# Fitting a helical minibinder to ribosomal protein uS8

The surface we are looking at has helices at one side, loops at the other, and a mix of charged and hydrophobic side chains across it. It belongs to our target, small ribosomal subunit protein uS8 from Katanobacteria, and a 77-residue minibinder is modelled against it.

Here is the target: MNTDSISDMLTRIRNAQSRKSGFVEMPYSKLKEEIAKLIVQTGFASDVKVFKAKDSKFKGMSISLKYNELMEPAISKIERVSKSSLRKYFGAKDLKPIIAGLGVEVISTSRGIMTANEARKKHLGGEVICRFY

And here is the starting binder: NREEYIRARWNYTNTREKLEAQYQYAKRVLEELLEEEGEEKHEEILEDLREEKRLYEEEMREAEEIYQRELREIASQ

The two are predicted to dock like this:
Amino acid sequence: MNTDSISDMLTRIRNAQSRKSGFVEMPYSKLKEEIAKLIVQTGFASDVKVFKAKDSKFKGMSISLKYNELMEPAISKIERVSKSSLRKYFGAKDLKPIIAGLGVEVISTSRGIMTANEARKKHLGGEVICRFY
Amino acid sequence: NREEYIRARWNYTNTREKLEAQYQYAKRVLEELLEEEGEEKHEEILEDLREEKRLYEEEMREAEEIYQRELREIASQ
């Protein structure tokens, strides 16, 4: 059984938005926290919190979701990118085909999790993990 | 068509918020690089800062143009 924890994170976000929930909870990991921080920093969510219940030896995390006046989510689309694709972003010019709510690529580099734009400026290659729109 | 106007306005303001957040993040990254890197890299980083600001301003104008186009389309119905 495939237990890709990033796919689980993205599925939880999609499901929470489908229910119009104000937040989504998931088991903690450093990788998920870093992705969530990027989602907040790029304007797709409002906050991320890490917590540990008094009676639990495991940490959890919560992402506060954003909606418009019509209860449409700030995140329009979430893509989990194939692990078989490894891309470097030096010289890439077609990263912004979207007119409104520009998509953000999250990549894993030797220096950590960052946006593709940040990786390009630092001249780092890496693996694209996911995209948000 | 009140809902269409509301949706157009929300799409516009939400897009502007995302663009500003992304610009401020990119700016912070470059400012940290400026403090970390040696003087030989400073011109490149400063040029990247100018380019990020130019792109941000261009994208904000584009968002406004799309919004105004949507308003005209709604009004023409």
């Amino acid at each position: 059984m495939n237990t890709d924890s990033i796919s689980d994170m993205l599925t939880r976000i999609r499901n929470a938005q489908s229910r119009k929930s104000g937040f989504v909870e998931m088991p903690y990991s450093k990788l998920k926290e870093e992705i969530a921080k990027l989602i907040v920093q790029t304007g797709f969510a409002s906050d991320v919190k890490v917590f540990k219940a008094k009676d639990s030896k495991f940490k959890g995390m919560s992402i506060s979701l954003k909606y418009n006046e019509l209860m449409e989510p700030a995140i329009s689309k979430i893509e989990r990118v194939s692990k078989s694709s490894l891309r470097k972003y030096f010289g890439a010019k077609d990263l912004k085909p979207i007119i409104a709510g520009l998509g953000v690529e999250v990549i894993s580099t030797s220096r950590g999790i960052m946006t593709a734009n940040e990786a390009r400026k630092k001249h780092l290659g890496g693996e694209v993990i996911c995209r948000f729109y | 068509n009140r809902e269409e106007y509301i949706r157009a306005r929300w799409n516009y303001t939400n897009t502007r918020e995302k663009l500003e957040a992304q610009y401020q993040y990119a700016k912070r990254v470059l400012e940290e690089l400026l403090e970390e890197e040696g003087e030989e890299k400073h011109e490149e980083i400063l040029e990247d800062l100018r380019e990020e600001k130019r792109l941000y301003e261009e994208e904000m104008r584009e968002a406004e143009e799309i919004y105004q186009r949507e308003l005209r389309e709604i009004a023409s119905q």

The effect of each change is inferred from a computer's assessment of the interface, so structures and outcomes alike are predicted, not measured. We compare each mutant with the parent sequence, meaning the best binder design so far.

## The first helix and the target's loops

We begin with proline in place of the binder's Ala26, which only grazes target Asn117. What this mutation does, basically, is reduce predicted binding. The mutant has no reliable placement on the target. Proline lacks a backbone amide hydrogen, so it probably disrupts the binder's first helix.

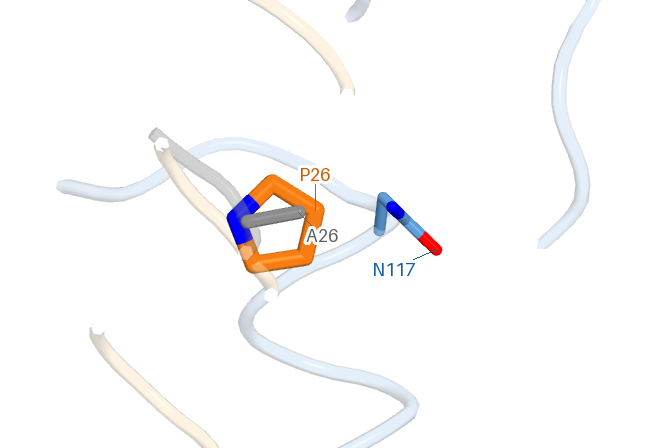
Proline in place of Ala26 near target Asn117, with the old side chain gray, the new one orange and the target's residues blue. These views use one predicted model apiece and draw its polar contacts as dashes; the text counts only contacts that most of the models share.

Next, phenylalanine in place of Arg7 comes with glutamate in place of Leu19. Arg7 rests on target Leu70 and forms a salt bridge with target Glu72, while Leu19 has no lasting contact. On the matter of this pair, predicted binding suffers. No clear binding mode emerges. Losing the salt bridge is a plausible cause, but we cannot separate the two mutations.

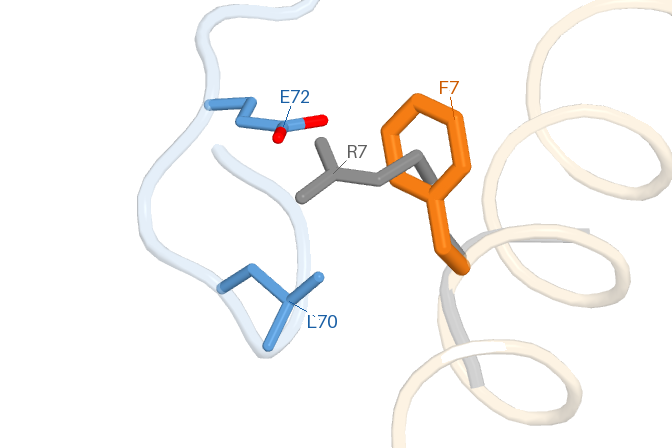
Phenylalanine in place of Arg7, laid onto the parent's pose beside target Leu70 and Glu72.

Now take alanine in place of Glu3, which brushes target Leu70, with glycine in place of Ala21, which sits against target Thr42. In this mutant, the binder's modelled hold is weaker. Its position becomes uncertain. Glycine removes a packing methyl group and tends to loosen helices, though either mutation could be responsible.

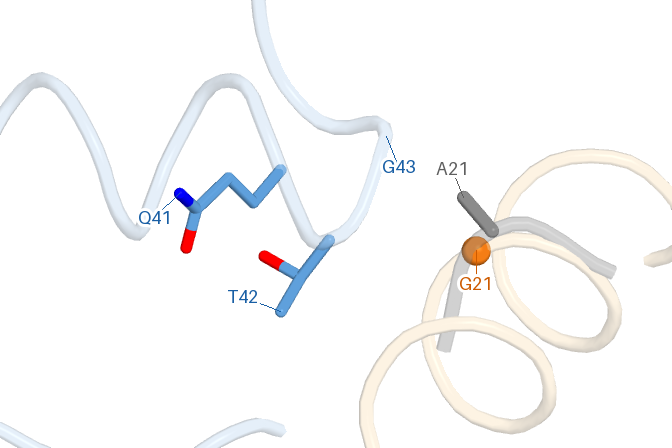
Glycine in place of Ala21, with target Gln41, Thr42 and Gly43.

Methionine in place of Ile6 alters a residue lying against target Glu69 and Leu70. What it does is lower the expected affinity. The complex is no longer well defined, perhaps because flexible methionine steadies this loop contact less well than branched isoleucine.

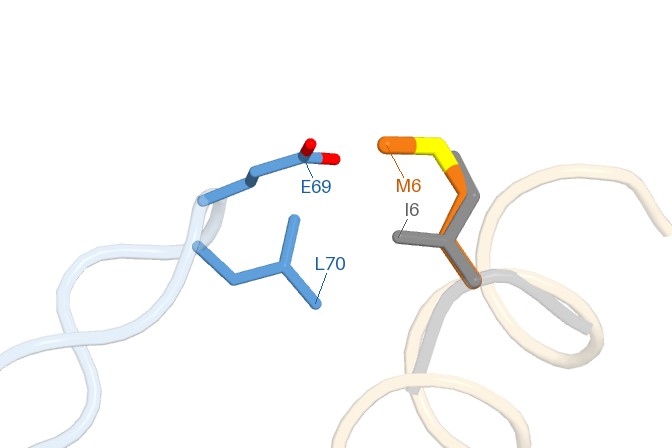
Methionine in place of Ile6, beside target Glu69 and Leu70.

Then comes serine in place of Gln22, which leans on target Thr42. Here, computed binding suffers. We get no dependable arrangement, and serine may simply be too short to reach the target.

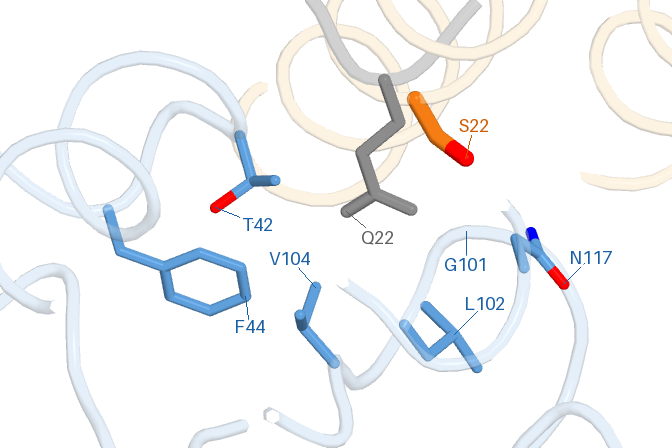
Serine in place of Gln22, with target residues including Thr42, Phe44 and Val104.

Aspartate in place of Glu17 shortens a side chain that forms a salt bridge with target Lys66. In this mutant, the predicted hold is stronger, and Asp17 joins the parent sequence. The aspartate makes no steady contact, while binder Arg7 now packs against target Glu72. A small shift in seating may be responsible, and the bridge to target Lys66 appears dispensable.

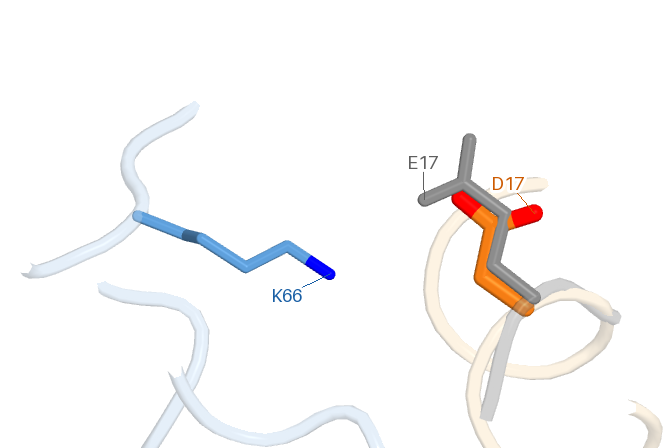
Aspartate in place of Glu17, near target Lys66.

Consider asparagine in place of Trp10, whose rings lie across target Tyr67, Asn68 and Ala74. What this does, basically, is weaken modelled binding. The binder cannot be placed with confidence, probably because a small amide cannot replace such a broad packing surface.

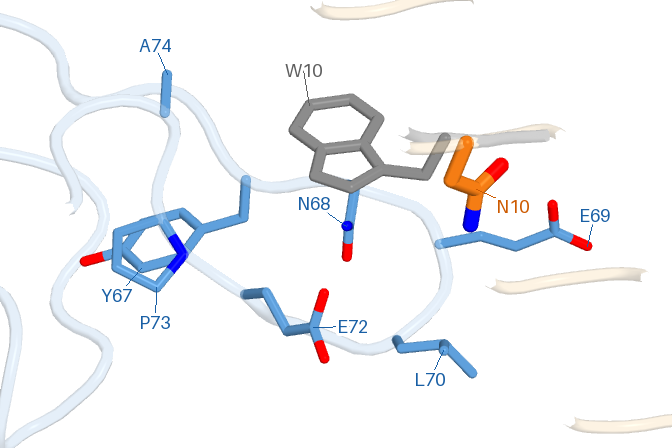
Asparagine in place of Trp10, with target residues including Tyr67, Asn68 and Ala74.

## Around the target helix bearing Lys121

On the binder's second helix, we have serine in place of Glu52. The glutamate forms salt bridges with target Lys96 and Lys121, packs against the latter, and hydrogen-bonds to target Asn117. With this mutation, predicted binding suffers. No trustworthy complex results, and serine presumably lacks both the charge and the reach for these partners.

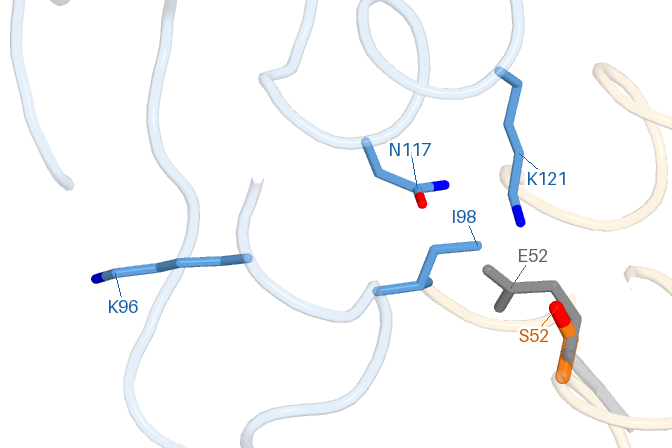
Serine in place of Glu52, with target Lys96, Ile98, Asn117 and Lys121.

Arginine in place of Gln24 changes a residue with no consistent target contact. In this mutant, the computed hold is stronger, so Arg24 is carried forward. The arginine has no steady partner on the target either, so the contacts do not explain the gain.

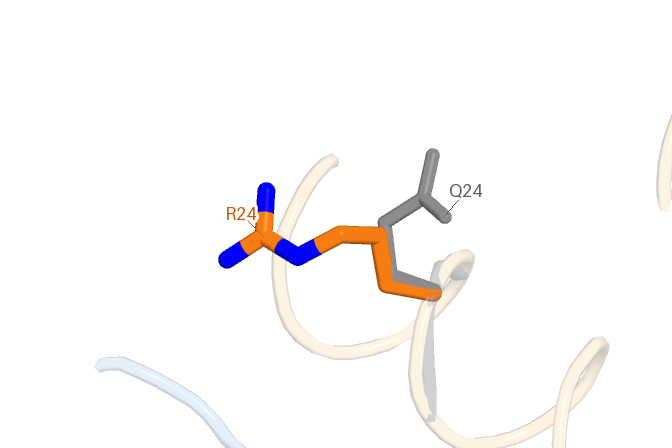
Arginine in place of Gln24, with no target residue close enough to be drawn.

Now isoleucine in place of Ala26 comes with tyrosine in place of Leu46. Ala26 just skims target Asn117 and Lys121, and Leu46 has no regular contact. What the pair does is boost predicted binding by a large margin, and both enter the parent sequence. Ile26 nestles against target Asn117, Glu118 and Lys121, and binder Asp48 also gains packing against that lysine. Tyr46 does not steadily engage the target. Isoleucine plausibly fills a gap against the carbon portions of those polar side chains, but neither mutation is tested alone.

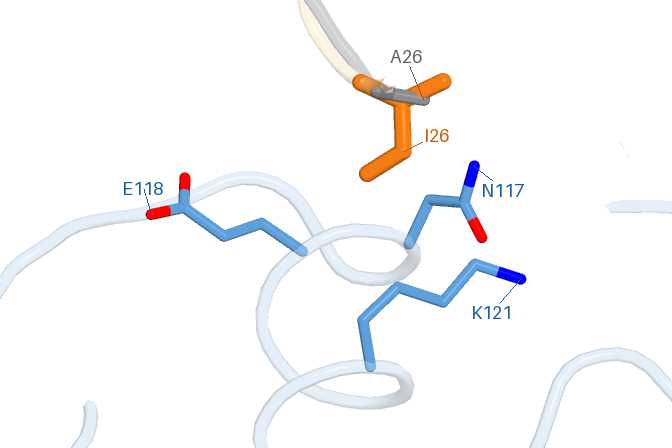
Isoleucine in place of Ala26, with target Asn117, Glu118 and Lys121.

## The middle of the first helix

Next is tyrosine in place of Lys18. The lysine runs along target Gly43 and Phe44 and hydrogen-bonds to the backbone of target Ala74. On the matter of this mutation, expected binding suffers badly. The binder finds no convincing seat. A rigid ring probably cannot follow the path of the slender lysine to that backbone.

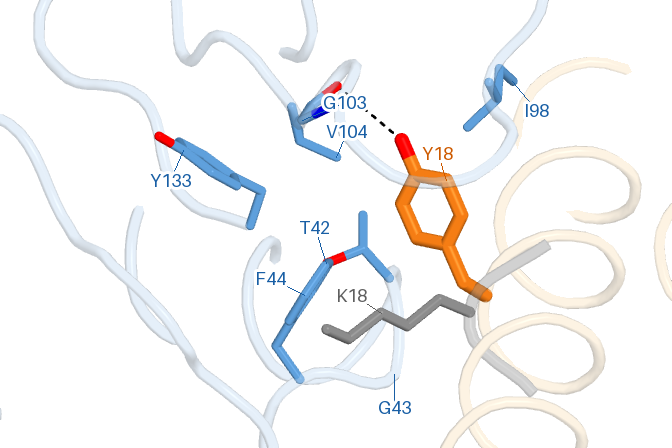
Tyrosine in place of Lys18, with target residues including Gly43 and Phe44.

Glutamate in place of Tyr25 replaces a ring that covers target Leu38, Gln41 and Glu118 and hydrogen-bonds to the last of these. In this mutant, the modelled hold is far weaker. Glu25 touches and hydrogen-bonds to target Thr115, but sits close to the like charge of target Glu118. Although some packing appears elsewhere, binder Asn14 loses target Ala74, and binder Gln22 loses target Val104. Repulsion and the missing ring likely outweigh the new contacts.

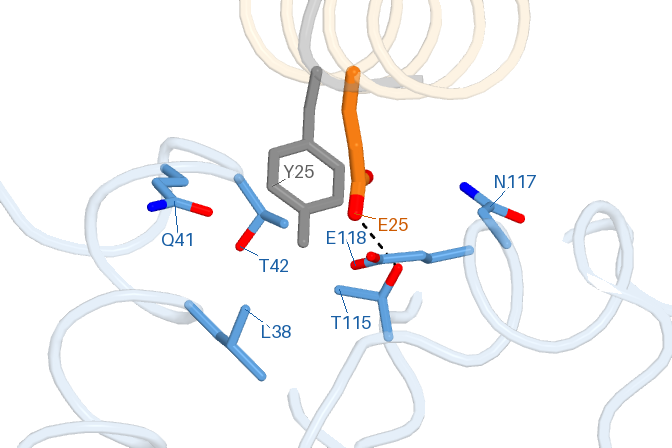
Glutamate in place of Tyr25, with target residues including Leu38, Gln41, Thr115 and Glu118.

Then we have tyrosine in place of Asn14, which touches target Ala74 and hydrogen-bonds to its backbone. What this does is reduce computed binding. Tyr14 keeps both interactions and adds a hydrogen bond to target Tyr133, while binder Arg7 shifts its packing from target Glu72 to Leu70. These contacts do not explain the decline.

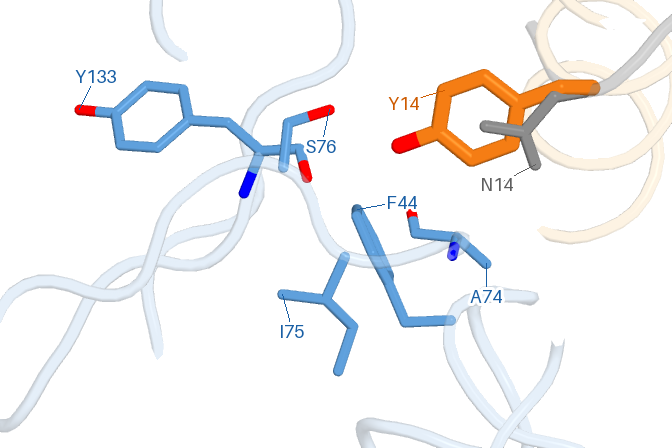
Tyrosine in place of Asn14, with target residues including Ala74 and Tyr133.

## The rim and the target's lysine pair

Asparagine in place of Glu59 removes a charge from the second helix, at a position without a stable target contact. Here, predicted binding is essentially unaffected, and the parent sequence keeps Glu59. Asn59 also lacks a steady partner, which probably explains the indifference.

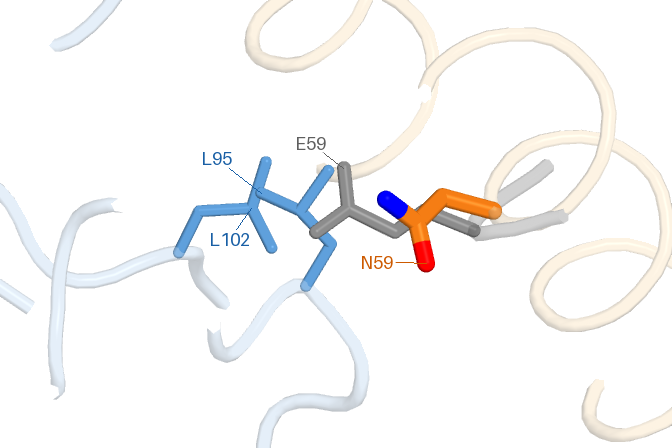
Asparagine in place of Glu59, with target Leu95 and Leu102.

Take methionine in place of Leu33, which rests against target Lys122. In this mutant, the expected hold is about the same, so Leu33 stays. Methionine reaches both Lys121 and Lys122 of the target, suggesting that either hydrophobic side chain can cover the lysine stems adequately.

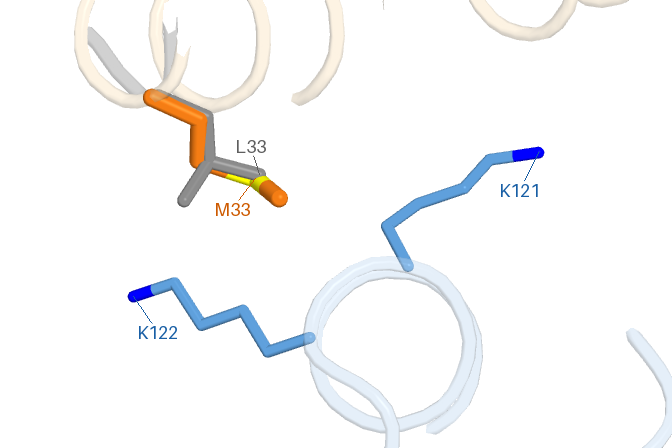
Methionine in place of Leu33, beside target Lys121 and Lys122.

Lysine in place of Glu52 reverses the charge of a residue that hydrogen-bonds to target Asn117 and lies against target Lys121 in a salt bridge. What this does, basically, is cut predicted binding sharply. Lys52 now faces the positive charge of target Lys121. Binder Ile26 loses packing and binder Asn14 loses its hydrogen bond, although binder Asp48 pairs with target Lys121 and binder Gln22 bonds to the backbone of target Thr42. Together with the serine mutant, this suggests that the negative charge at position 52 matters.

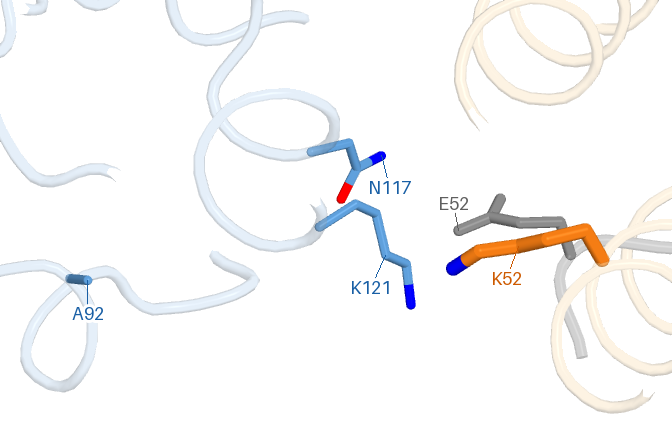
Lysine in place of Glu52, with target Ala92, Asn117 and Lys121.

Leucine in place of Ile26 moves the branch point of a side chain touching target Asn117, Glu118 and Lys121. On the matter of this mutation, modelled binding suffers. Leu26 keeps target Asn117 and Lys121 but misses Glu118, and binder Glu52 loses its hydrogen bond to target Asn117. Because the two side chains are isomers, shape is the likely difference.

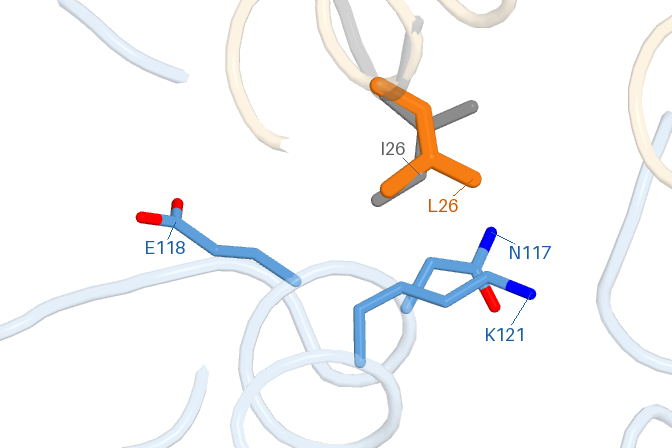
Leucine in place of Ile26, with target Asn117, Glu118 and Lys121.

## The whole interface

The best design carries Asp17, Arg24, Ile26 and Tyr46. Its interface is confidently modelled, and it is predicted to bind far better than the starting binder.

Here is its sequence: NREEYIRARWNYTNTRDKLEAQYRYIKRVLEELLEEEGEEKHEEIYEDLREEKRLYEEEMREAEEIYQRELREIASQ

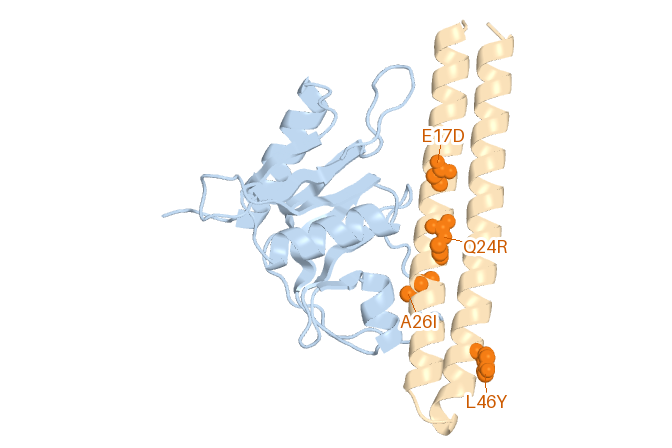
The final complex, with the target pale blue, the binder pale orange and the side chains that differ from the start as orange spheres.

So what does this target want? Along its loops, the predictions favor a binder with branched Ile6, a broad aromatic at Trp10, and compact Asn14 and slender Lys18 reaching the backbone of target Ala74. They also prefer Gln22 to a short serine beside target Thr42. Binder Arg7 and Ala21 look worth keeping, though each is changed only as part of a pair.

Against the target's helices, the predictions favor an aromatic hydrogen-bond donor at binder position 25, isoleucine over leucine at 26, and glutamate at 52 opposite target Lys121. Position 33 accepts leucine or methionine. Away from steady contact, Asp17 and Arg24 are preferred for less obvious reasons.

The predictions argue against proline within the first helix, a bulky ring at binder position 14 or 18, trimming side chains that reach the target, and placing like charges beside target Glu118 or Lys121.